# Residue replacements in a minibinder against a bacterial ethanolamine utilization protein

The target is a bacterial ethanolamine utilization protein.

Target sequence: MKKIMLIGRTSCGKTTLTQKLMNEEVKYKKTQAVSYKSRIIDTPGEYVENKIYYKSLLVLSADAKIIILVQSAIDGATLFPPKFSTMFPKKEVIGLVTKIDLEGADIERSKRFLLEAGATEVFTIGLNDKKGLEAIKKRLVMNES

Starting binder sequence: NYSKEELERLISQFRDATAFVWEKAGEAIASGKSSEEEIDALFDEGLRLFAEYNRFNAELAAQ

A model of the two together, with the target as the first chain:
């Protein structure tokens, strides 16, 4: 059993992604009563300045196999320090750039933030972006096996 | 008020410094052999450097 941990600002699109994944979870688990809501760890991004929350992030990540760092394309700053991924040894760390459809979006800056943080792959998603969602779901389904 | 070139230079300097410290913190956590005080000190320094990195990135994006 694999759990996904999402890290990002409250407004970065994590809720929308979670809801879309939960809808696929319901479809996938038609024959098994398993809530994917318990498989997605939503973490407050502002915890970077509090050492107690770092320990909480480590504890929350213990059962997760995949860490998704979520960066809004319209955010000129990042929550994720360079080499942030070293906090999660033995975990897959991937990036997701959200809000790529909005004015002011800078996809390349956002990808740079996530790659510098140690993400090994970076996905993008915009509003009603079926192709972007399918790419993410395909990546996540591969790791559920 | 920094120029674009000055911001890029500062960002690069703080990126490298933050990466170095954060990598040390990650190694200390992974080893399981570092004291809590050593890990806390690394996080404190890393957070300080990251705040500067993040501030300059935000400033560049606003230009």
């Amino acid at each position: 059993m694999k759990k996904i941990m999402l890290i990002g600002r409250t407004s970065c699109g994590k809720t929308t992604l979670t809801q879309k994944l939960m809808n696929e979870e319901v479809k996938y688990k038609k024959t098994q009563a398993v809530s994917y809501k318990s498989r997605i760890i939503d973490t407050p991004g502002e915890y970077v300045e509090n050492k107690i929350y770092y320990k909480s992030l480590l504890v929350l990540s213990a059962d997760a196999k995949i860490i998704i760092l979520v960066q809004s394309a319209i955010d000129g700053a990042t929550l994720f320090p360079p080499k942030f991924s070293t906090m999660f040894p033995k975990k897959e760390v991937i990036g997701l750039v959200t809000k790529i459809d909005l004015e002011g979006a800078d996809i390349e800056r956002s990808k740079r933030f996530l790659l510098e943080a140690g993400a090994t792959e970076v996905f993008t998603i915009g509003l009603n972006d079926k192709k972007g969602l399918e790419a993410i779901k395909k990546r996540l389904v591969m790791n559920e096996s | 008020n920094y120029s674009k070139e000055e911001l890029e230079r500062l960002i690069s300097q703080f990126r490298d410094a933050t990466a170095f410290v954060w990598e040390k913190a990650g190694e200390a956590i992974a080893s399981g052999k570092s004291s809590e005080e050593e890990i806390d000190a690394l996080f404190d320094e890393g957070l300080r450097l990251f705040a500067e990195y993040n501030r300059f990135n935000a400033e560049l994006a606003a230009q």

All structures here are computed, so every effect on binding is a prediction rather than a measurement.

Trial 1. Leu47Gln and Asn57Thr both lie in binder helix 2. Leu47 rests against target Glu49 and Tyr54, while Asn57 hydrogen-bonds to target Arg112 and touches Phe113. Predicted affinity falls, and the starting design remains the parent sequence. Gln47 retains only the Tyr54 contact, and Thr57 has no stable partner. Glutamine may be a poor substitute for a nonpolar surface and threonine may lack the necessary reach, but the two effects cannot be separated.

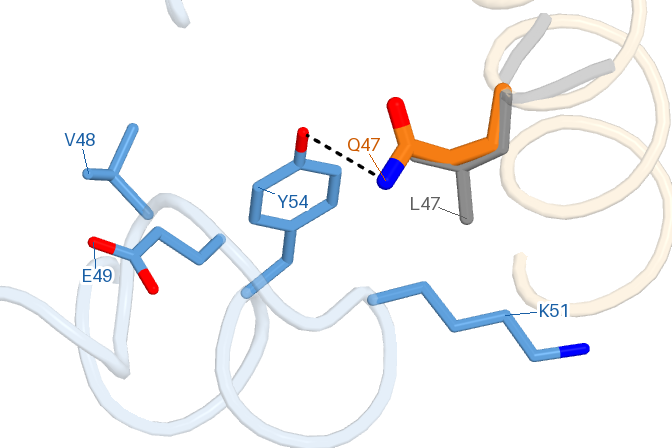
Binder Leu47Gln is shown with the old side chain in gray, the new one in orange, and target Val48, Glu49, Lys51 and Tyr54 in blue. Here and below, any dashes link polar atoms that lie close in one sampled model; the description keeps to bonds found in a majority of the models.

Trial 2. Glu36Val and Ala61Ile alter opposite ends of helix 2, where Glu36 forms a salt bridge with target Lys55 and Ala61 touches target Gly76. Predicted binding is essentially unchanged, and neither replacement is kept. Val36 only grazes Lys55, while Ile61 still meets Gly76. The salt bridge may contribute little, as is common for exposed ion pairs, unless the isoleucine offsets its loss.

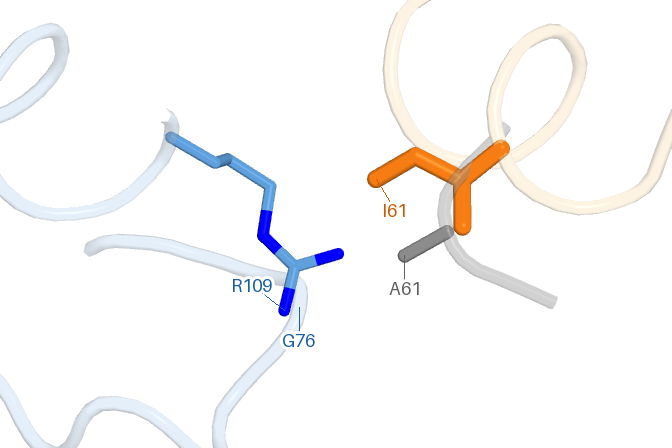
Binder Ala61Ile is shown with target Gly76 and Arg109.

Trial 3. Leu47Lys and Phe50Tyr change the middle of helix 2. Leu47 contacts target Glu49 and Tyr54, and Phe50 lies along the target loop from Thr78 to Pro82. Predicted binding is greatly reduced, and the parent sequence stands. The complex cannot be modelled reliably, so the new contacts are unknown. Burying either a charge or an extra hydroxyl could be costly.

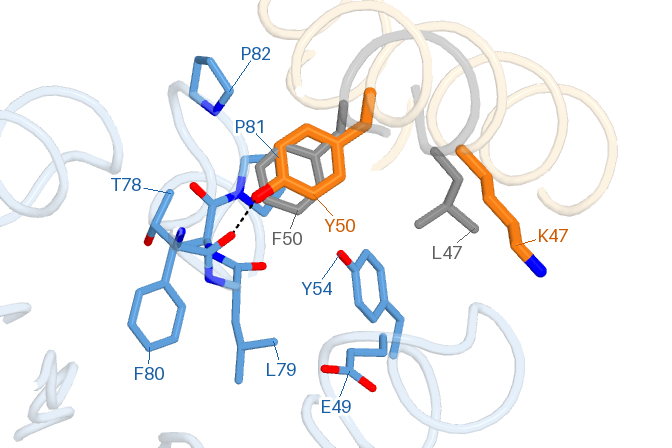
Binder Phe50Tyr and Leu47Lys are shown with target Glu49, Tyr54 and Thr78 to Pro82.

Trial 4. Asp40Ala and Ala58Asp replace lightly engaged residues in helix 2, the first near target Lys51 and Lys55, the second near target Gly76 and Ala77. Predicted affinity falls, and both are dropped. Ala40 brushes target Tyr54, and Asp58 makes no lasting contact. The pair removes a negative charge from beside two lysines and adds one where it has no partner, either of which may be unfavorable.

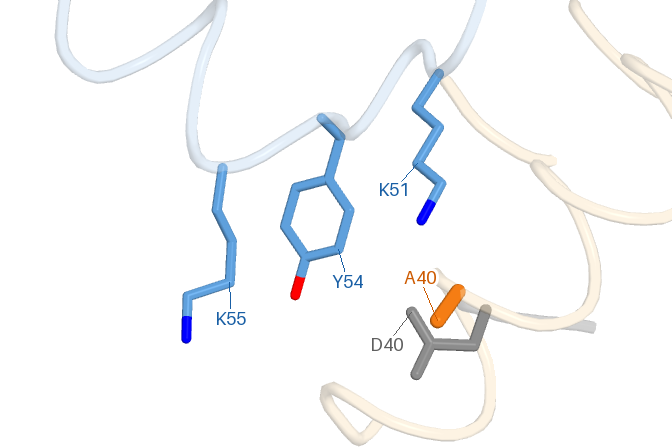
Binder Asp40Ala is shown with target Lys51, Tyr54 and Lys55.

Trial 5. Arg15Met in helix 1 accompanies Asp40Lys in helix 2. Arg15 touches target Pro82 and forms a salt bridge with Glu116, while Asp40 sits near target Lys51 and Lys55. Predicted affinity falls sharply, leaving the parent sequence in place. Met15 reaches both former partners without the salt bridge, and Lys40 puts a positive charge beside Lys51. Lost attraction and added repulsion probably combine.

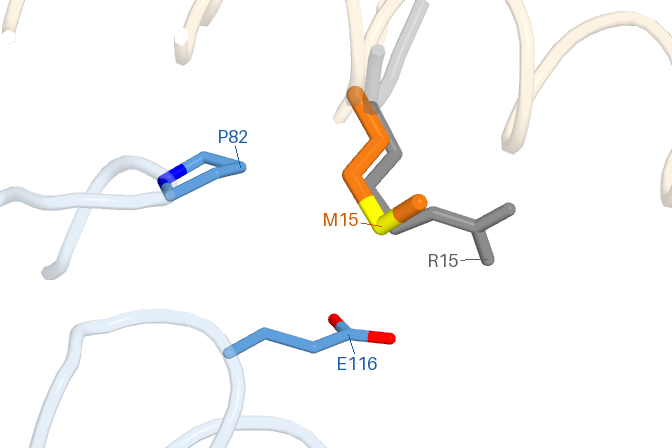
Binder Arg15Met is shown with target Pro82 and Glu116.

Trial 6. Ser34Ala changes a residue in the binder's connecting loop that has no stable target contact, and Leu47Tyr replaces the leucine against target Glu49 and Tyr54. Predicted affinity rises, and both replacements enter the parent sequence. Ala34 also stays clear of the target, whereas Tyr47 lies against target Lys51. The tyrosine is the likelier contributor, since an aromatic ring can cover a lysine's aliphatic stem, although neither replacement is tested alone.

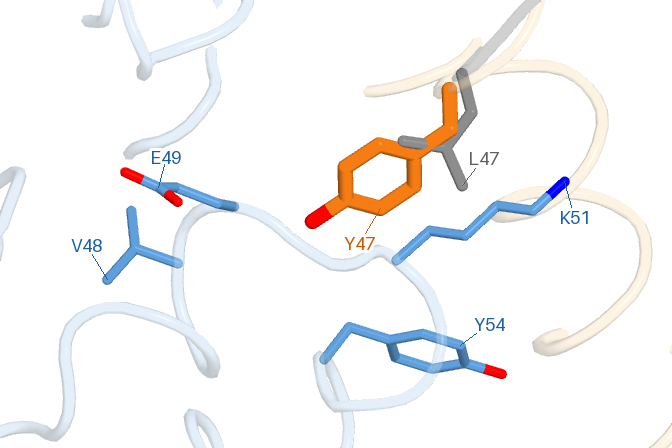
Binder Leu47Tyr is shown with target Val48, Glu49, Lys51 and Tyr54.

Trial 7. Phe50Ile and Asn54Ser fall on successive turns of helix 2. Phe50 spans target Thr78 to Pro82, and Asn54 touches target Ala77 and hydrogen-bonds to the Thr78 backbone. Predicted binding is greatly reduced, and neither is retained. Ile50 reaches only Pro81, Ser54 has no persistent partner, and binder Arg15 loses its salt bridge to target Glu116. The smaller side chains seem unable to hold this loop, with consequences extending to helix 1.

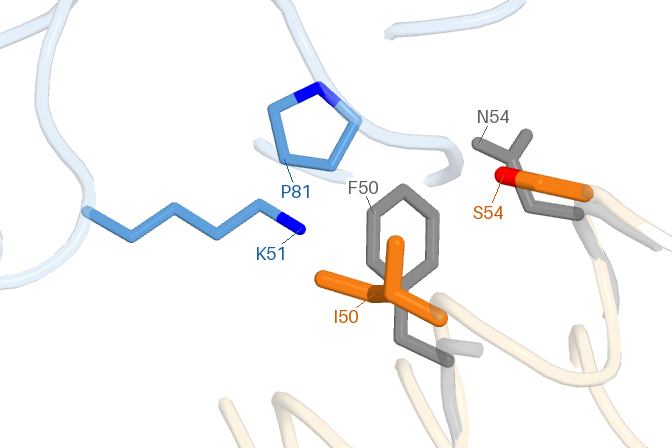
Binder Phe50Ile and Asn54Ser are shown with target Lys51 and Pro81, with the old binder superimposed on the new pose.

Trial 8. Ala19Leu and Glu23Lys are made in helix 1, where Ala19 sits against target Pro82 and Lys83, and Glu23 skirts target Lys83 and Thr86. Predicted affinity falls steeply, and the pair is discarded. No dependable binding arrangement emerges. Leucine may crowd the target loop, and the new lysine may repel Lys83, but there are no contacts to confirm either explanation.

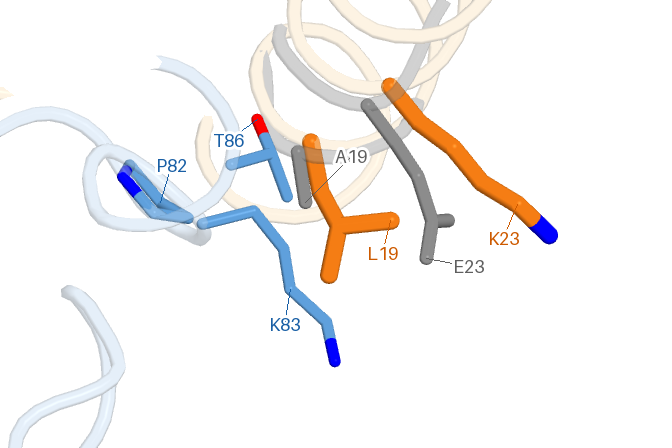
Binder Ala19Leu and Glu23Lys are shown with target Pro82, Lys83 and Thr86.

Trial 9. Ala19Gly removes the methyl group facing target Pro82 and Lys83, and Ala58Lys lengthens a side chain that scarcely reaches target Gly76 and Ala77. Predicted binding is improved, and both are carried forward. Gly19 makes only glancing contact, while Lys58 settles against Ala77. Extra reach at position 58, relief of crowding at position 19, or both could account for the gain.

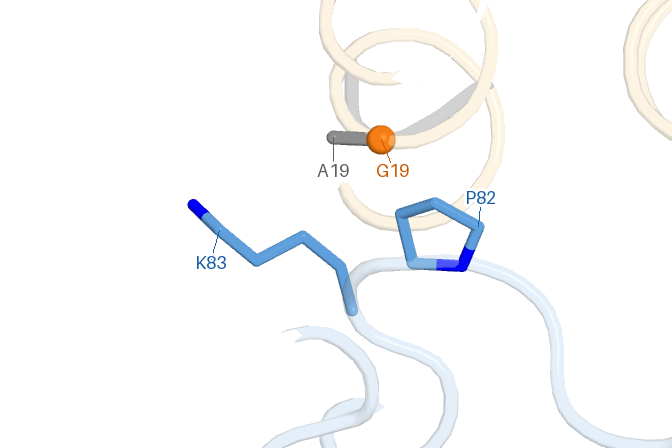
Binder Ala19Gly is shown with target Pro82 and Lys83.

Trial 10. Gly26Ala in helix 1 is paired with Lys58Leu in helix 2. Gly26 lightly touches target Thr86 and Met87, and Lys58 contacts target Ala77. Predicted affinity rises, and this variant becomes the parent sequence. Ala26 rests on Thr86, and Leu58 covers target Gly76 as well as Ala77. Binder Glu36 gains a hydrogen bond to target Tyr54, although binder Trp22 loses its contact with target Lys83 and its backbone hydrogen bond with Thr86. The added nonpolar contact plausibly outweighs these losses, and alanine may also steady the helix.

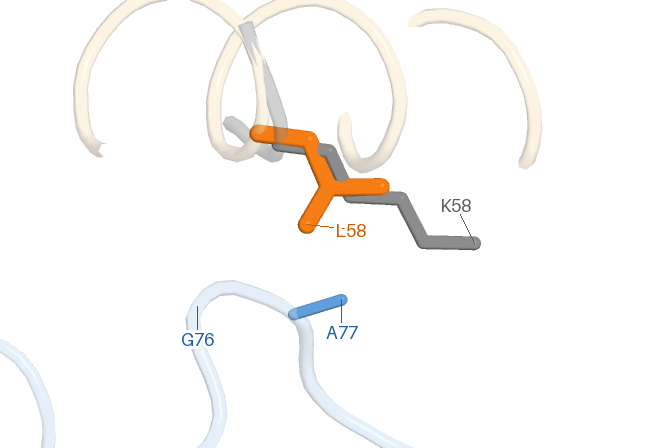
Binder Lys58Leu is shown with target Gly76 and Ala77.

Trial 11. Trp22Phe and Phe50Arg replace an aromatic residue in each helix. Trp22 contacts target Pro81, Phe84 and Met87, and Phe50 covers target Thr78 to Pro82. Predicted binding is greatly reduced, so the parent sequence is retained. Phe22 touches only Pro81. Arg50 also meets Pro81 and hydrogen-bonds to the target Leu79 backbone. That bond apparently cannot repay the nonpolar packing lost at the two positions.

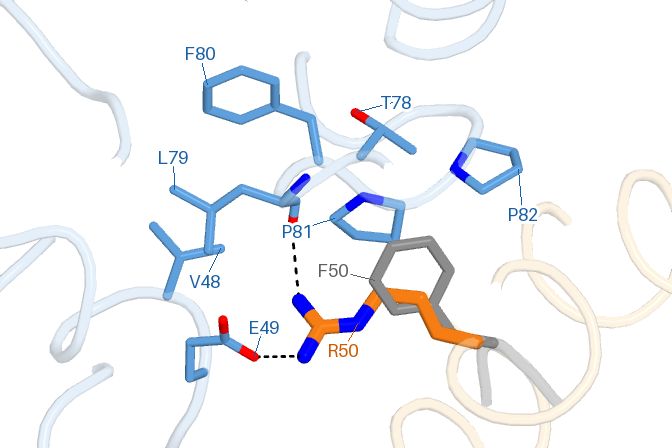
Binder Phe50Arg is shown with target Val48, Glu49 and Thr78 to Pro82.

Trial 12. Arg15Phe and Asp40Glu alter two charged binder positions. Arg15 pairs with target Glu116 and touches Pro82, and in the current parent sequence Asp40 forms a salt bridge with target Lys51. Predicted affinity falls sharply, and neither replacement is adopted. Phe15 preserves its neighbors but cannot form an ion pair, while Glu40 hardly touches Lys51. Losing both salt bridges is the likely cause, and position 40 seems sensitive to length as well as charge.

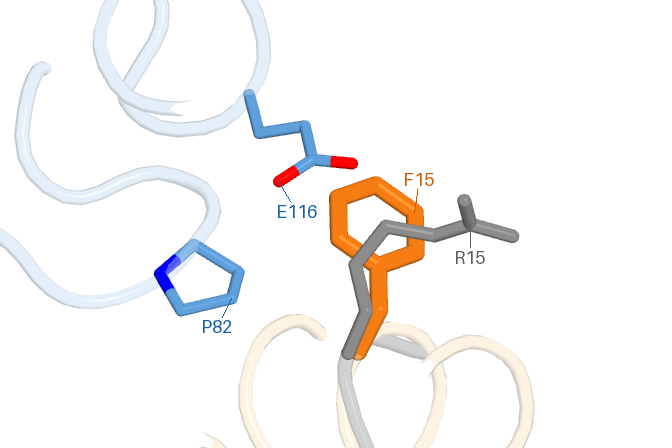
Binder Arg15Phe is shown with target Pro82 and Glu116.

Trial 13. Ile11Asp changes a helix 1 residue just within reach of target Arg112, and Phe43Met replaces a helix 2 ring lying against target Lys51, Tyr54 and Met87. Predicted binding is reduced, and both are set aside. Asp11 forms a salt bridge with Arg112, but Met43 does not reach Met87. A peripheral ion pair may be insufficient to offset the lost ring, and aspartate could also weaken helix 1.

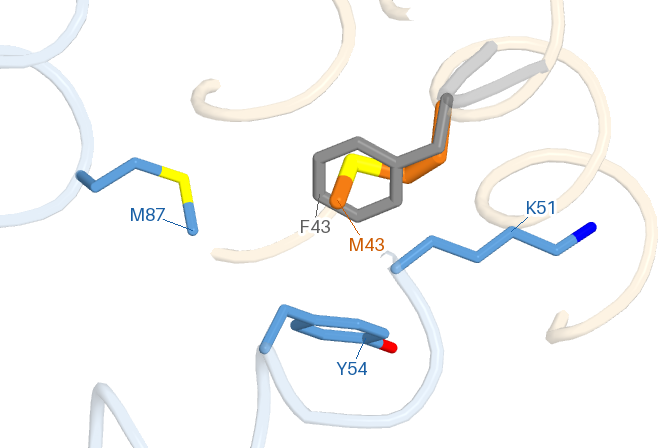
Binder Phe43Met is shown with target Lys51, Tyr54 and Met87.

Trial 14. Thr18Ala in helix 1 comes with Tyr47Phe in helix 2. Thr18 touches target Pro82, while Tyr47 now contacts target Val48, Glu49 and Lys51 and hydrogen-bonds to the Val48 backbone. Predicted affinity falls, and the parent sequence stays. Ala18 still touches Pro82, and Phe47 contacts target Glu49, Asn50, Lys51 and Tyr54 without the hydrogen bond. Because the ring remains well packed, the missing hydroxyl is a plausible cause, though Thr18Ala may contribute.

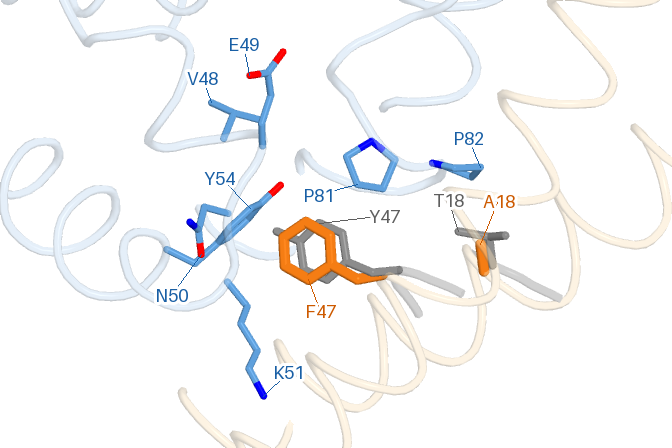
Binder Tyr47Phe and Thr18Ala are shown with target Val48 to Lys51, Tyr54, Pro81 and Pro82.

Trial 15. Glu23Arg replaces a helix 1 residue that now rests on target Thr86, and Tyr47Val replaces the ring beside target Val48, Glu49 and Lys51. Predicted binding is greatly reduced, and neither is carried forward. The binder's placement is too uncertain to assign contacts. Valine lacks tyrosine's reach and hydroxyl, and arginine, like the lysine in trial 8, may be unwelcome near target Lys83.

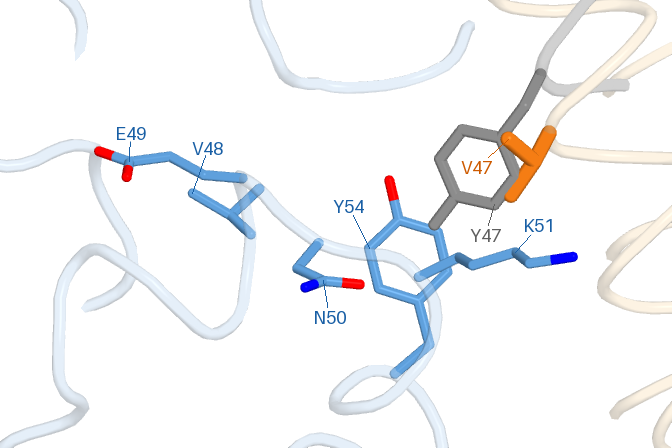
Binder Tyr47Val is shown with target Val48 to Lys51 and Tyr54.

Trial 16. Gly19Ala restores the starting residue where glycine skims target Pro82 and Lys83, and Phe50Ala removes the ring along target Thr78 to Pro82. Predicted affinity falls, and the pair is not kept. Ala19 regains its earlier contacts, whereas Ala50 touches only Pro81. Reduced coverage of the loop is a likely cause. The contacts do not explain why the loss is milder than in other trials at position 50, whose accompanying replacements differ.

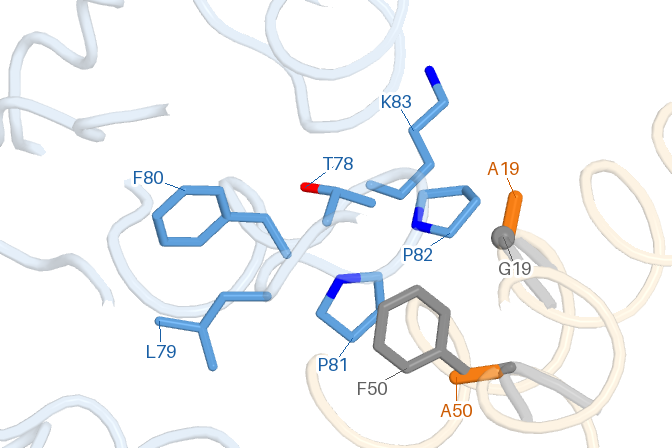
Binder Phe50Ala and Gly19Ala are shown with target Thr78 to Lys83.

Trial 17. Arg15Tyr and Trp22Ser both lie in helix 1. Arg15 contacts target Pro82 and pairs with Glu116, and Trp22 lies against target Pro81, Phe84 and Met87. Predicted binding is reduced, and the parent sequence is kept. Tyr15 holds its contacts but lacks the salt bridge. Ser22 hydrogen-bonds to the target Pro82 backbone and touches Lys83, which may partly compensate for leaving the hydrophobic patch uncovered.

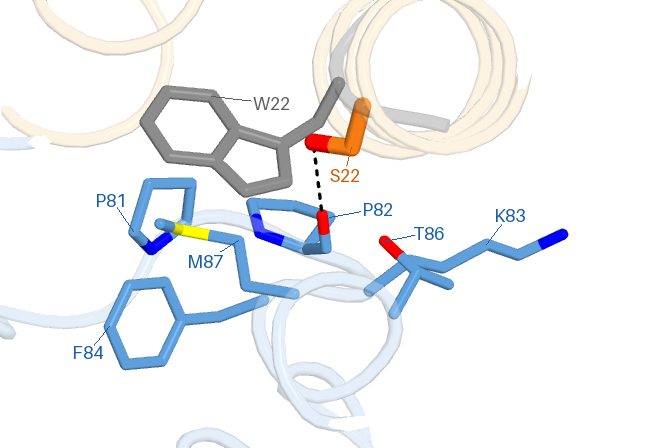
Binder Trp22Ser is shown with target Pro81 to Phe84, Thr86 and Met87.

The best design is the parent sequence established in trial 10. It carries Ala19Gly, Gly26Ala, Ser34Ala, Leu47Tyr and Ala58Leu, the last reached by way of lysine. Its interface is modelled with confidence, and its predicted binding is greatly improved over the start.

Final binder sequence: NYSKEELERLISQFRDATGFVWEKAAEAIASGKASEEEIDALFDEGYRLFAEYNRFNLELAAQ

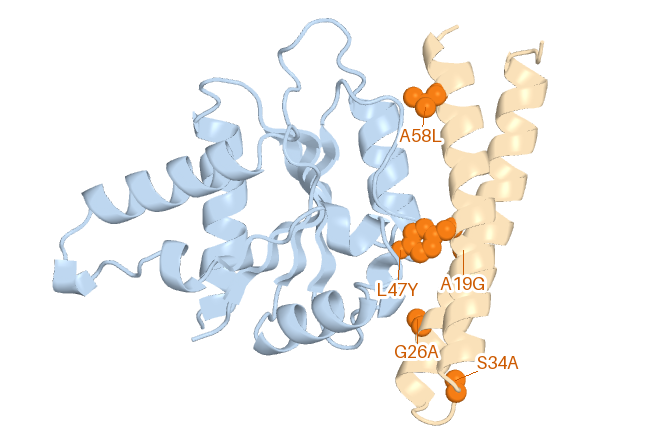
The final complex is shown with the target in pale blue, the binder in pale orange, and side chains that differ from the start as orange spheres.

Against this target, the predictions favor a binder with an aromatic center, although paired replacements leave each residue's share uncertain. Binder Phe50 covers target Thr78 to Pro82, binder Trp22 covers target Pro81, Phe84 and Met87, and binder Phe43 spans target Lys51, Tyr54 and Met87. At binder position 47, they favor tyrosine, which offers both a ring and a hydrogen bond to the target Val48 backbone.

Around this center, they favor binder Arg15 opposite target Glu116 and binder Asp40 opposite target Lys51, with binder Asn54 and Asn57 hydrogen-bonding to the target's Thr78 backbone and Arg112, respectively. Small residues suit binder positions 19 and 26, and leucine at 58 extends the nonpolar contact to target Gly76 and Ala77. Binder Glu36 appears more tolerant of change, at least in the starting design. The predictions disfavor shrinking the aromatic residues or replacing them with charged ones, breaking the salt bridges at binder positions 15 and 40, adding bulk at 19, and placing positive charge at 23 or 40, near the target's lysines.